User: The target is an ABM domain-containing protein from Actinomycetes: MFIFIDRMTVTGDLADYQRIIGRISEHMAAQPGFRTHRLYRNSKNPLEYVEIAEWENADLHKQATGQPGFREPLGELLKHATVEFATYEQVSGHDAAEVTR

The starting nanobody, numbered sequentially along its chain, is: QVQLVESGGGMVQPGGSLRLSCAASGFTIKDYFLSWVRRAPGKGPEWVSTIFEDGDVINYADSVKGRFTISRDNAKNTLYLQMNSLKPEDTALYYCAAHNYSLGESHWGQGTQVTVSS

A model of the two together, with the target as the first chain:
């Protein structure tokens, strides 16, 4: 499991940032090897966002980031936000027990 | 030790030109997309331009389009920004950045000052 985490600070119009990151997320969600994506906003700073994405492996993530459908909206994203990212491997995890009636 | 060091800043009159350099050490830039970002006095960061690892230029900020040219020289491990027809509004601290999505690496320089005034 390949984990990508990107901390972004919005520097342009917030509505444009949200639209652009949504375009990127839709494209990436259609790519081979995509698993999950979550976008979080800092609860005390509405200009700071963290993206957490899970992929099958690094090679499929690399292939996805090399496509025009990622590279083109990335140019628009960079006009509206700074990026600071790293990759991770899952060490452990727990899910809450499912609650049913 | 990974480092990006900007140089080439200085004072220039309106209409003048400057060429900024960003030298990388501790890594090779060939697999990184590279950006220039500037911060004017009292303002937040403003993206200027980005160049992909294959030399394809994503775009320029509207305020600099037609006046600035981004380029890279992988053999010298260096990013450039040619700035022509400089205006007082171009006064800022100019930073370079290098990013690689596959390696999960983001690197930033400390900036070089550009001042455009009469």

All structures and binding changes here are computed predictions, not measurements.

What does tyrosine in place of Asn100, in the binder's CDR3, do?

Advisor: Computed binding goes down. Asparagine only grazes target Phe85, and tyrosine merely adds a brush with Lys62. Although salt bridges form elsewhere, binder Phe33 and Tyr101 lose target Leu74, and binder His99 loses target Val83. That lost hydrophobic packing may outweigh the gains. The starting design remains the incumbent.

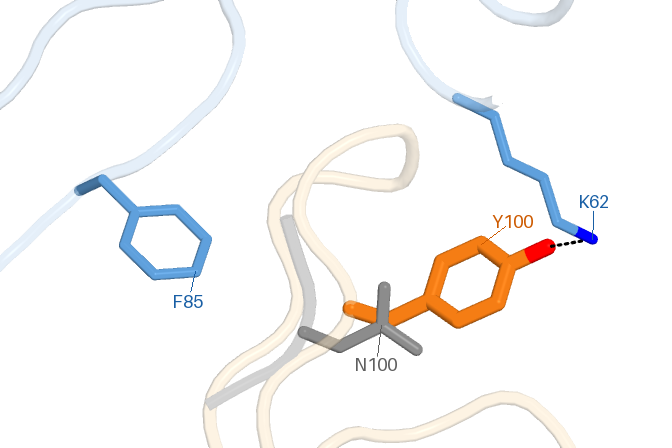
Tyrosine in place of Asn100, with the old side chain gray, the new one orange, and target Lys62 and Phe85 blue. Each close-up shows one of several predicted models, with close polar atoms joined by dashes; a bond that most other predictions lack is treated as absent in the text.

User: What about glycine in place of Ser102 and aspartate in place of Leu103, in the same loop?

Advisor: The pair is expected to help, and this mutant becomes the incumbent. Leucine hardly reached target Thr87, whereas aspartate forms a salt bridge with Lys62 on a target helix. Glycine gives up serine's packing against that lysine. The charge pairing may contribute, but neither mutation is tested alone.

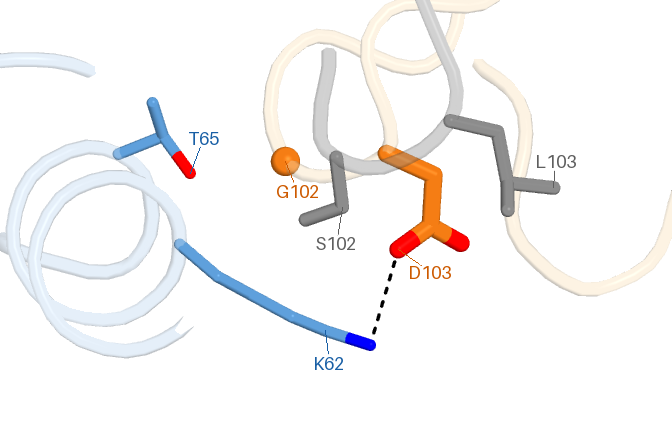
Glycine and aspartate in place of Ser102 and Leu103, with target Lys62 and Thr65.

User: And threonine in place of Ser106, also in CDR3?

Advisor: It is predicted to hurt. Serine packs against Phe85, on a target strand, and hydrogen-bonds to its backbone. Threonine keeps contact with target Glu84 but loses Phe85, perhaps because its extra methyl displaces the hydroxyl. Serine stays.

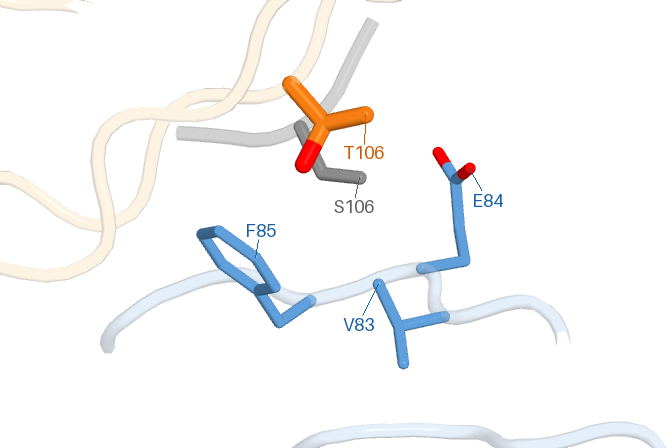
Threonine in place of Ser106, with target Val83, Glu84 and Phe85.

User: How does tyrosine in place of His99 in CDR3 fare?

Advisor: Computed binding goes up, so tyrosine is carried forward. It keeps histidine's contacts with target Val83 and Phe85 and also reaches the helical Leu78, which binder Phe33 gives up. A larger, less polar ring plausibly suits this hydrophobic patch between strand and helix.

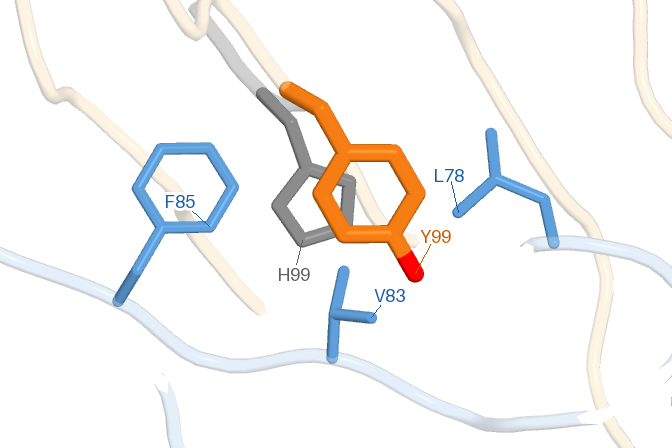
Tyrosine in place of His99, with target Leu78, Val83 and Phe85.

User: What about tryptophan in place of that Tyr99?

Advisor: Computed binding goes down sharply. Tryptophan holds target Phe85 but loses Leu78 and Val83, while binder Ser106 and Trp108 lose their hydrogen bonds to the target strand's backbone. The double ring is probably too bulky to let its neighbours settle. Tyrosine stays.

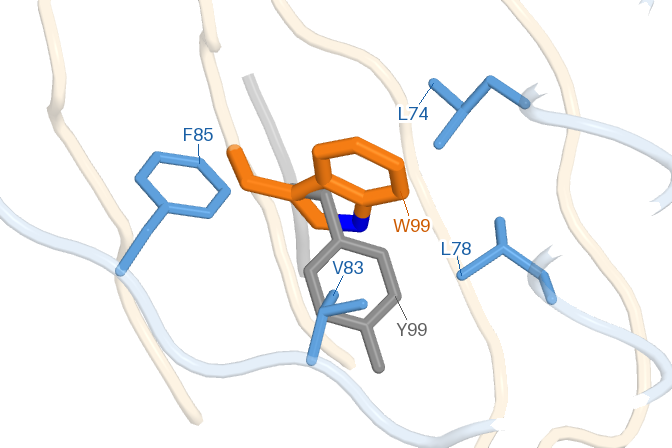
Tryptophan in place of Tyr99, with target Leu74, Leu78, Val83 and Phe85.

User: Suppose the binder has glutamate in place of Phe33 in CDR1, tryptophan in place of Asn59 in CDR2, and threonine in place of Asp103?

Advisor: This is expected to hurt badly, and the incumbent stands. The original residues packed against target Leu74, skimmed Lys79 and paired with Lys62, respectively. The mutant cannot be placed reliably on the target, so its contacts are unknown. A charge beside hydrophobic Leu74 could be costly, but no single mutation can be blamed.

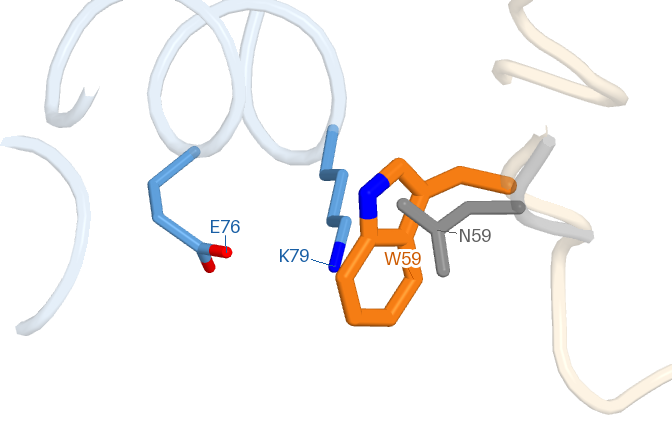
Tryptophan in place of Asn59, with the mutant laid onto the incumbent's pose beside target Glu76 and Lys79.

User: And leucine in place of Asn100?

Advisor: Predicted binding falls, so asparagine stays. Either side chain only brushes target Phe85, and the contacts do not explain the drop.

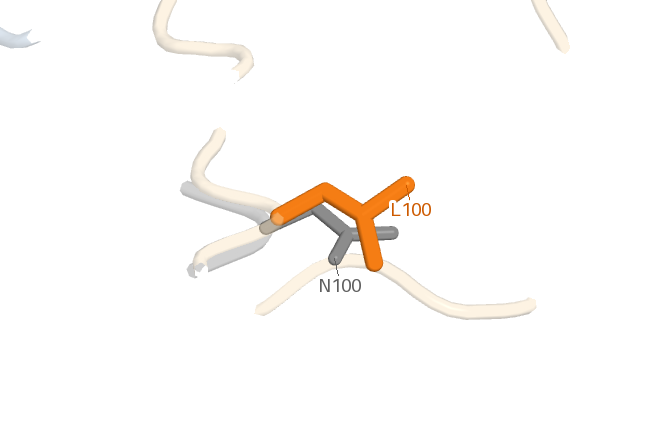
Leucine in place of Asn100, with no target residue near enough to draw.

User: What does glutamate in place of Tyr101 in CDR3 do?

Advisor: It brings a large fall in computed binding. Tyrosine lies among target Phe4, Thr65, Phe70, Leu74 and Phe85 and hydrogen-bonds to Asp6. Glutamate loses Leu74 and that bond, and probably pays heavily for burying a charge among aromatic rings. The incumbent is unchanged.

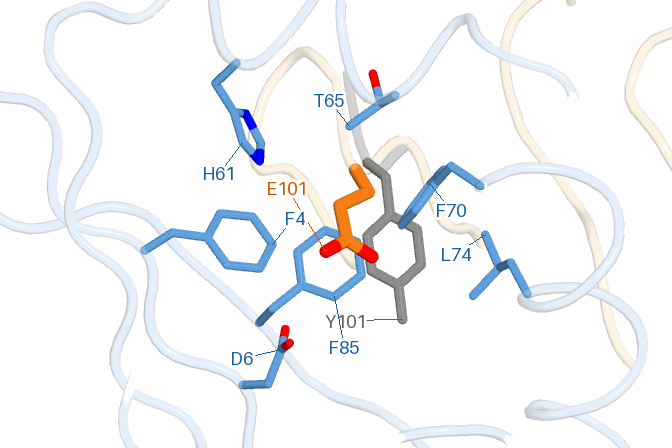
Glutamate in place of Tyr101, with target residues including Phe4, Asp6, Phe70, Leu74 and Phe85.

User: How about tryptophan in place of Tyr99 together with tyrosine in place of Asp103?

Advisor: Computed binding goes far down, and neither is kept. Tryptophan again loses target Leu78 and Val83. The new tyrosine trades the salt bridge for packing against target Ala58 and Lys62. Tryptophan alone was very damaging in the predictions, so it could account for this result, leaving the tyrosine's effect unclear.

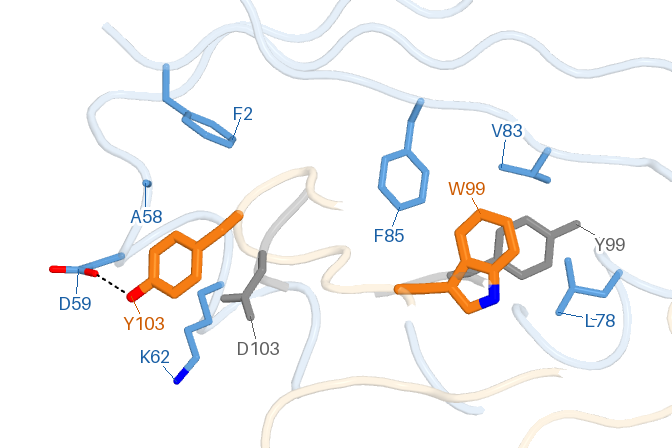
Tryptophan and tyrosine in place of Tyr99 and Asp103, with target residues including Ala58, Lys62, Leu78, Val83 and Phe85.

User: And methionine in place of Ser106?

Advisor: Predicted binding is about level, so serine stays. The hydrogen bond to target Phe85 disappears, as does the one from binder Trp108 to target Val83. However, methionine's flexible chain lies along target Val83, Glu84 and Phe85, and that broader packing may repay the loss.

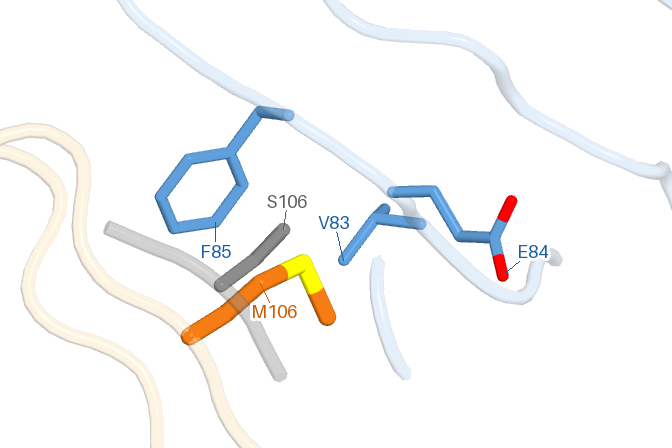
Methionine in place of Ser106, with target Val83, Glu84 and Phe85.

User: What happens with isoleucine in place of Phe33?

Advisor: This mutation is expected to help and joins the incumbent. Phenylalanine rested against target Leu74, while the smaller, still hydrophobic isoleucine makes only glancing contact with Leu74 and Leu78. Relief of crowding is possible, though the contacts alone do not explain the gain.

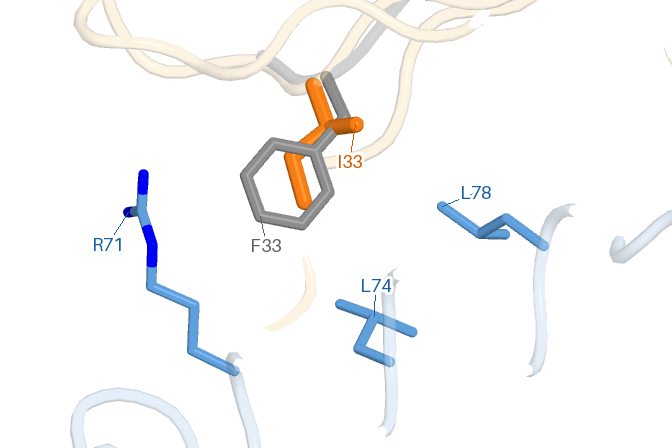
Isoleucine in place of Phe33, with target Arg71, Leu74 and Leu78.

User: What about aspartate in place of Gly102 and serine in place of Gly104, both in CDR3?

Advisor: Computed binding hardly moves, and the glycines stay. Where they only skimmed the surface, aspartate packs against target Lys62 and hydrogen-bonds to Thr65, and serine meets target Phe4. These gains may be offset by reduced loop flexibility, or by binder Trp47 losing target Leu78.

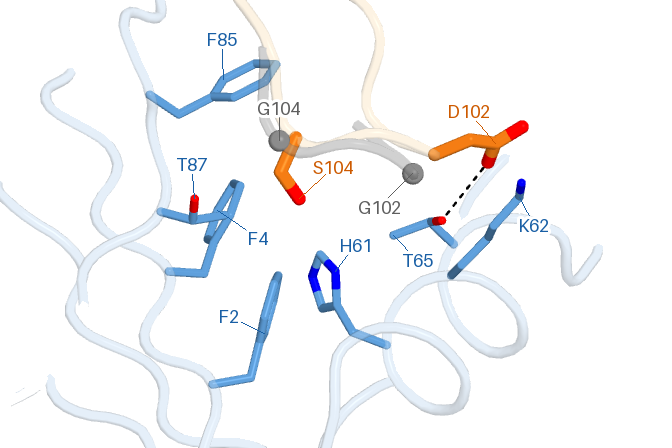
Aspartate and serine in place of Gly102 and Gly104, with target residues including Phe4, Lys62 and Thr65.

User: And aspartate in place of Ser106?

Advisor: It is expected to hurt greatly, so it is dropped. Aspartate still touches target Phe85 but loses the backbone hydrogen bond, and binder Trp108 loses its bond to target Val83. A carboxylate cannot donate a hydrogen bond as serine can, and it probably adds a cost for shedding water without methionine's compensating packing.

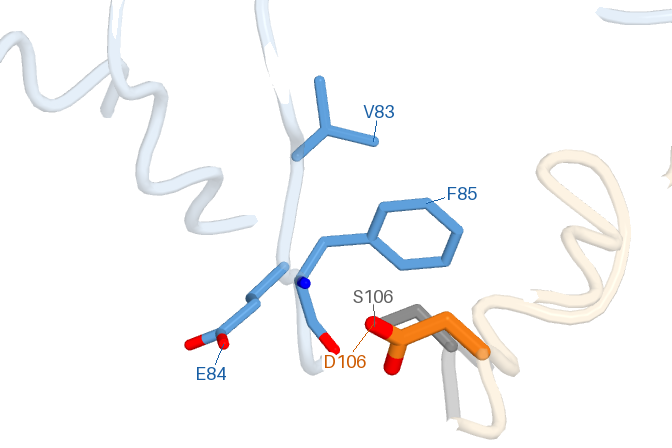
Aspartate in place of Ser106, with target Val83, Glu84 and Phe85.

User: How does a mutant fare with isoleucine in place of Asn59, valine in place of CDR3's Glu105, and tyrosine in place of Ser106?

Advisor: Its computed binding goes down, and the incumbent holds. Isoleucine keeps target Lys79 and adds Gly75, while valine, like glutamate, scarcely meets target Phe85. Tyrosine packs against target Glu84 and Phe85, but binder positions 106 and 108 lose their hydrogen bonds to the strand. That is a plausible cause, though tyrosine is not tested alone.

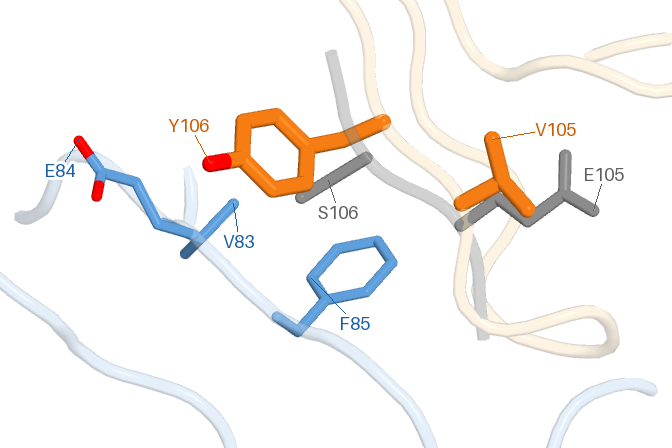
Valine and tyrosine in place of Glu105 and Ser106, with target Val83, Glu84 and Phe85.

User: What about threonine in place of CDR2's Val57, leucine in place of Tyr99, and phenylalanine in place of Tyr101?

Advisor: Computed binding goes up, making this mutant the incumbent. Leucine covers target Leu78, Val83 and Phe85 as tyrosine did, with less bulk. Phenylalanine keeps target Phe70, Leu74 and Phe85 while releasing Phe4 and Thr65. Binder position 57 has no lasting contact either way. In the framework, Val37 gains target Thr82 and Pro45 gains target Thr9. Leaner, wholly nonpolar side chains may seat better on this patch, but the credit cannot be divided.

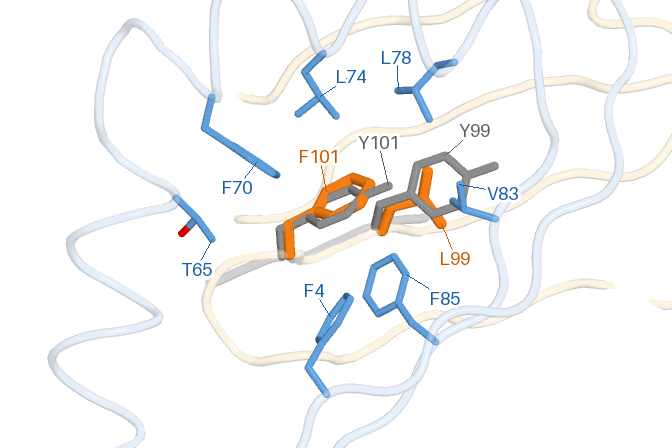
Leucine and phenylalanine in place of Tyr99 and Tyr101, with target residues including Phe70, Leu74, Leu78, Val83 and Phe85.

User: And isoleucine in place of Asn59 with phenylalanine in place of Glu105?

Advisor: No real change in binding is predicted, so neither is adopted. Isoleucine again adds target Gly75, but binder Phe52 loses it, which may be an even trade. The new phenylalanine stays at the fringe of target Phe85, as glutamate did.

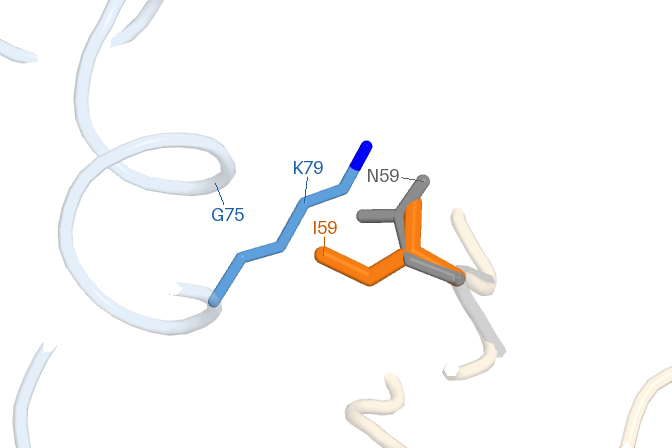
Isoleucine in place of Asn59, with target Gly75 and Lys79.

User: What does proline in place of Asp103 do?

Advisor: Computed binding holds roughly steady, and aspartate stays. Proline loses the salt bridge to target Lys62 and only grazes Phe2 and Thr87. Meanwhile, binder Phe101 gains target Thr65, and the backbone of binder Gly102 hydrogen-bonds to target His61. The salt bridge therefore seems replaceable when the loop finds other contacts.

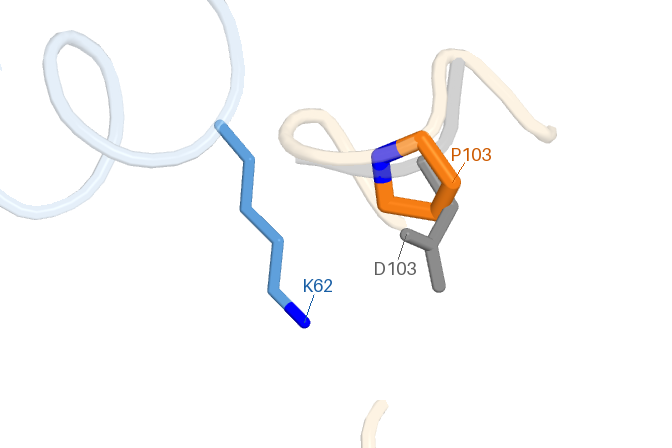
Proline in place of Asp103, with target Lys62.

User: Which design is best overall?

Advisor: The incumbent with Ile33, Thr57, Leu99, Phe101, Gly102 and Asp103 has a confidently modelled interface and is predicted to bind far better than the start: QVQLVESGGGMVQPGGSLRLSCAASGFTIKDYILSWVRRAPGKGPEWVSTIFEDGDTINYADSVKGRFTISRDNAKNTLYLQMNSLKPEDTALYYCAALNFGDGESHWGQGTQVTVSS

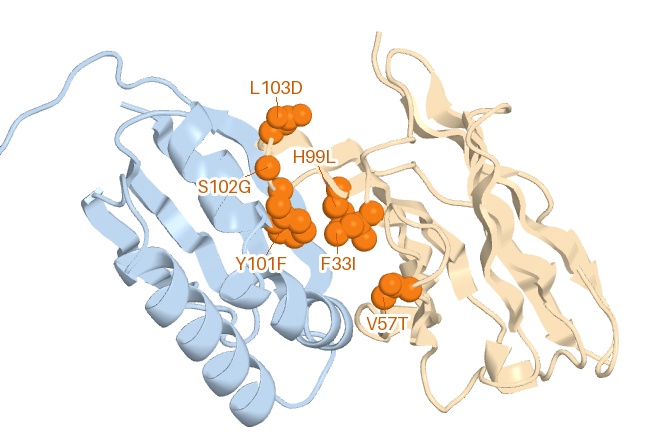
The final complex, with the target pale blue, the binder pale orange, and side chains that differ from the start as orange spheres.

User: What does this target want from a binder?

Advisor: The predictions favor hydrophobic CDR3 side chains on the patch formed by target Phe70, Leu74, Leu78, Val83 and Phe85. At binder position 99, leucine or tyrosine spans helix and strand, while tryptophan appears too large. Position 101 suits an uncharged aromatic ring, and nearby position 33 does better with isoleucine than phenylalanine.

Along the target strand, they favor binder Ser106 and Trp108 hydrogen-bonding to the backbone. Methionine is tolerated at 106, but threonine and especially aspartate are disfavored. Framework Val37, Pro45 and Trp47 add packing, and binder Glu53 pairs with target Arg71, though these residues, like Trp108, are never varied.

Binder Gly102 and Asp103 are favored together near target Lys62, although proline serves about as well at 103. The predictions argue against tyrosine or leucine in place of binder Asn100, and strongly against excess bulk at 99 or a negative charge at 101 or 106.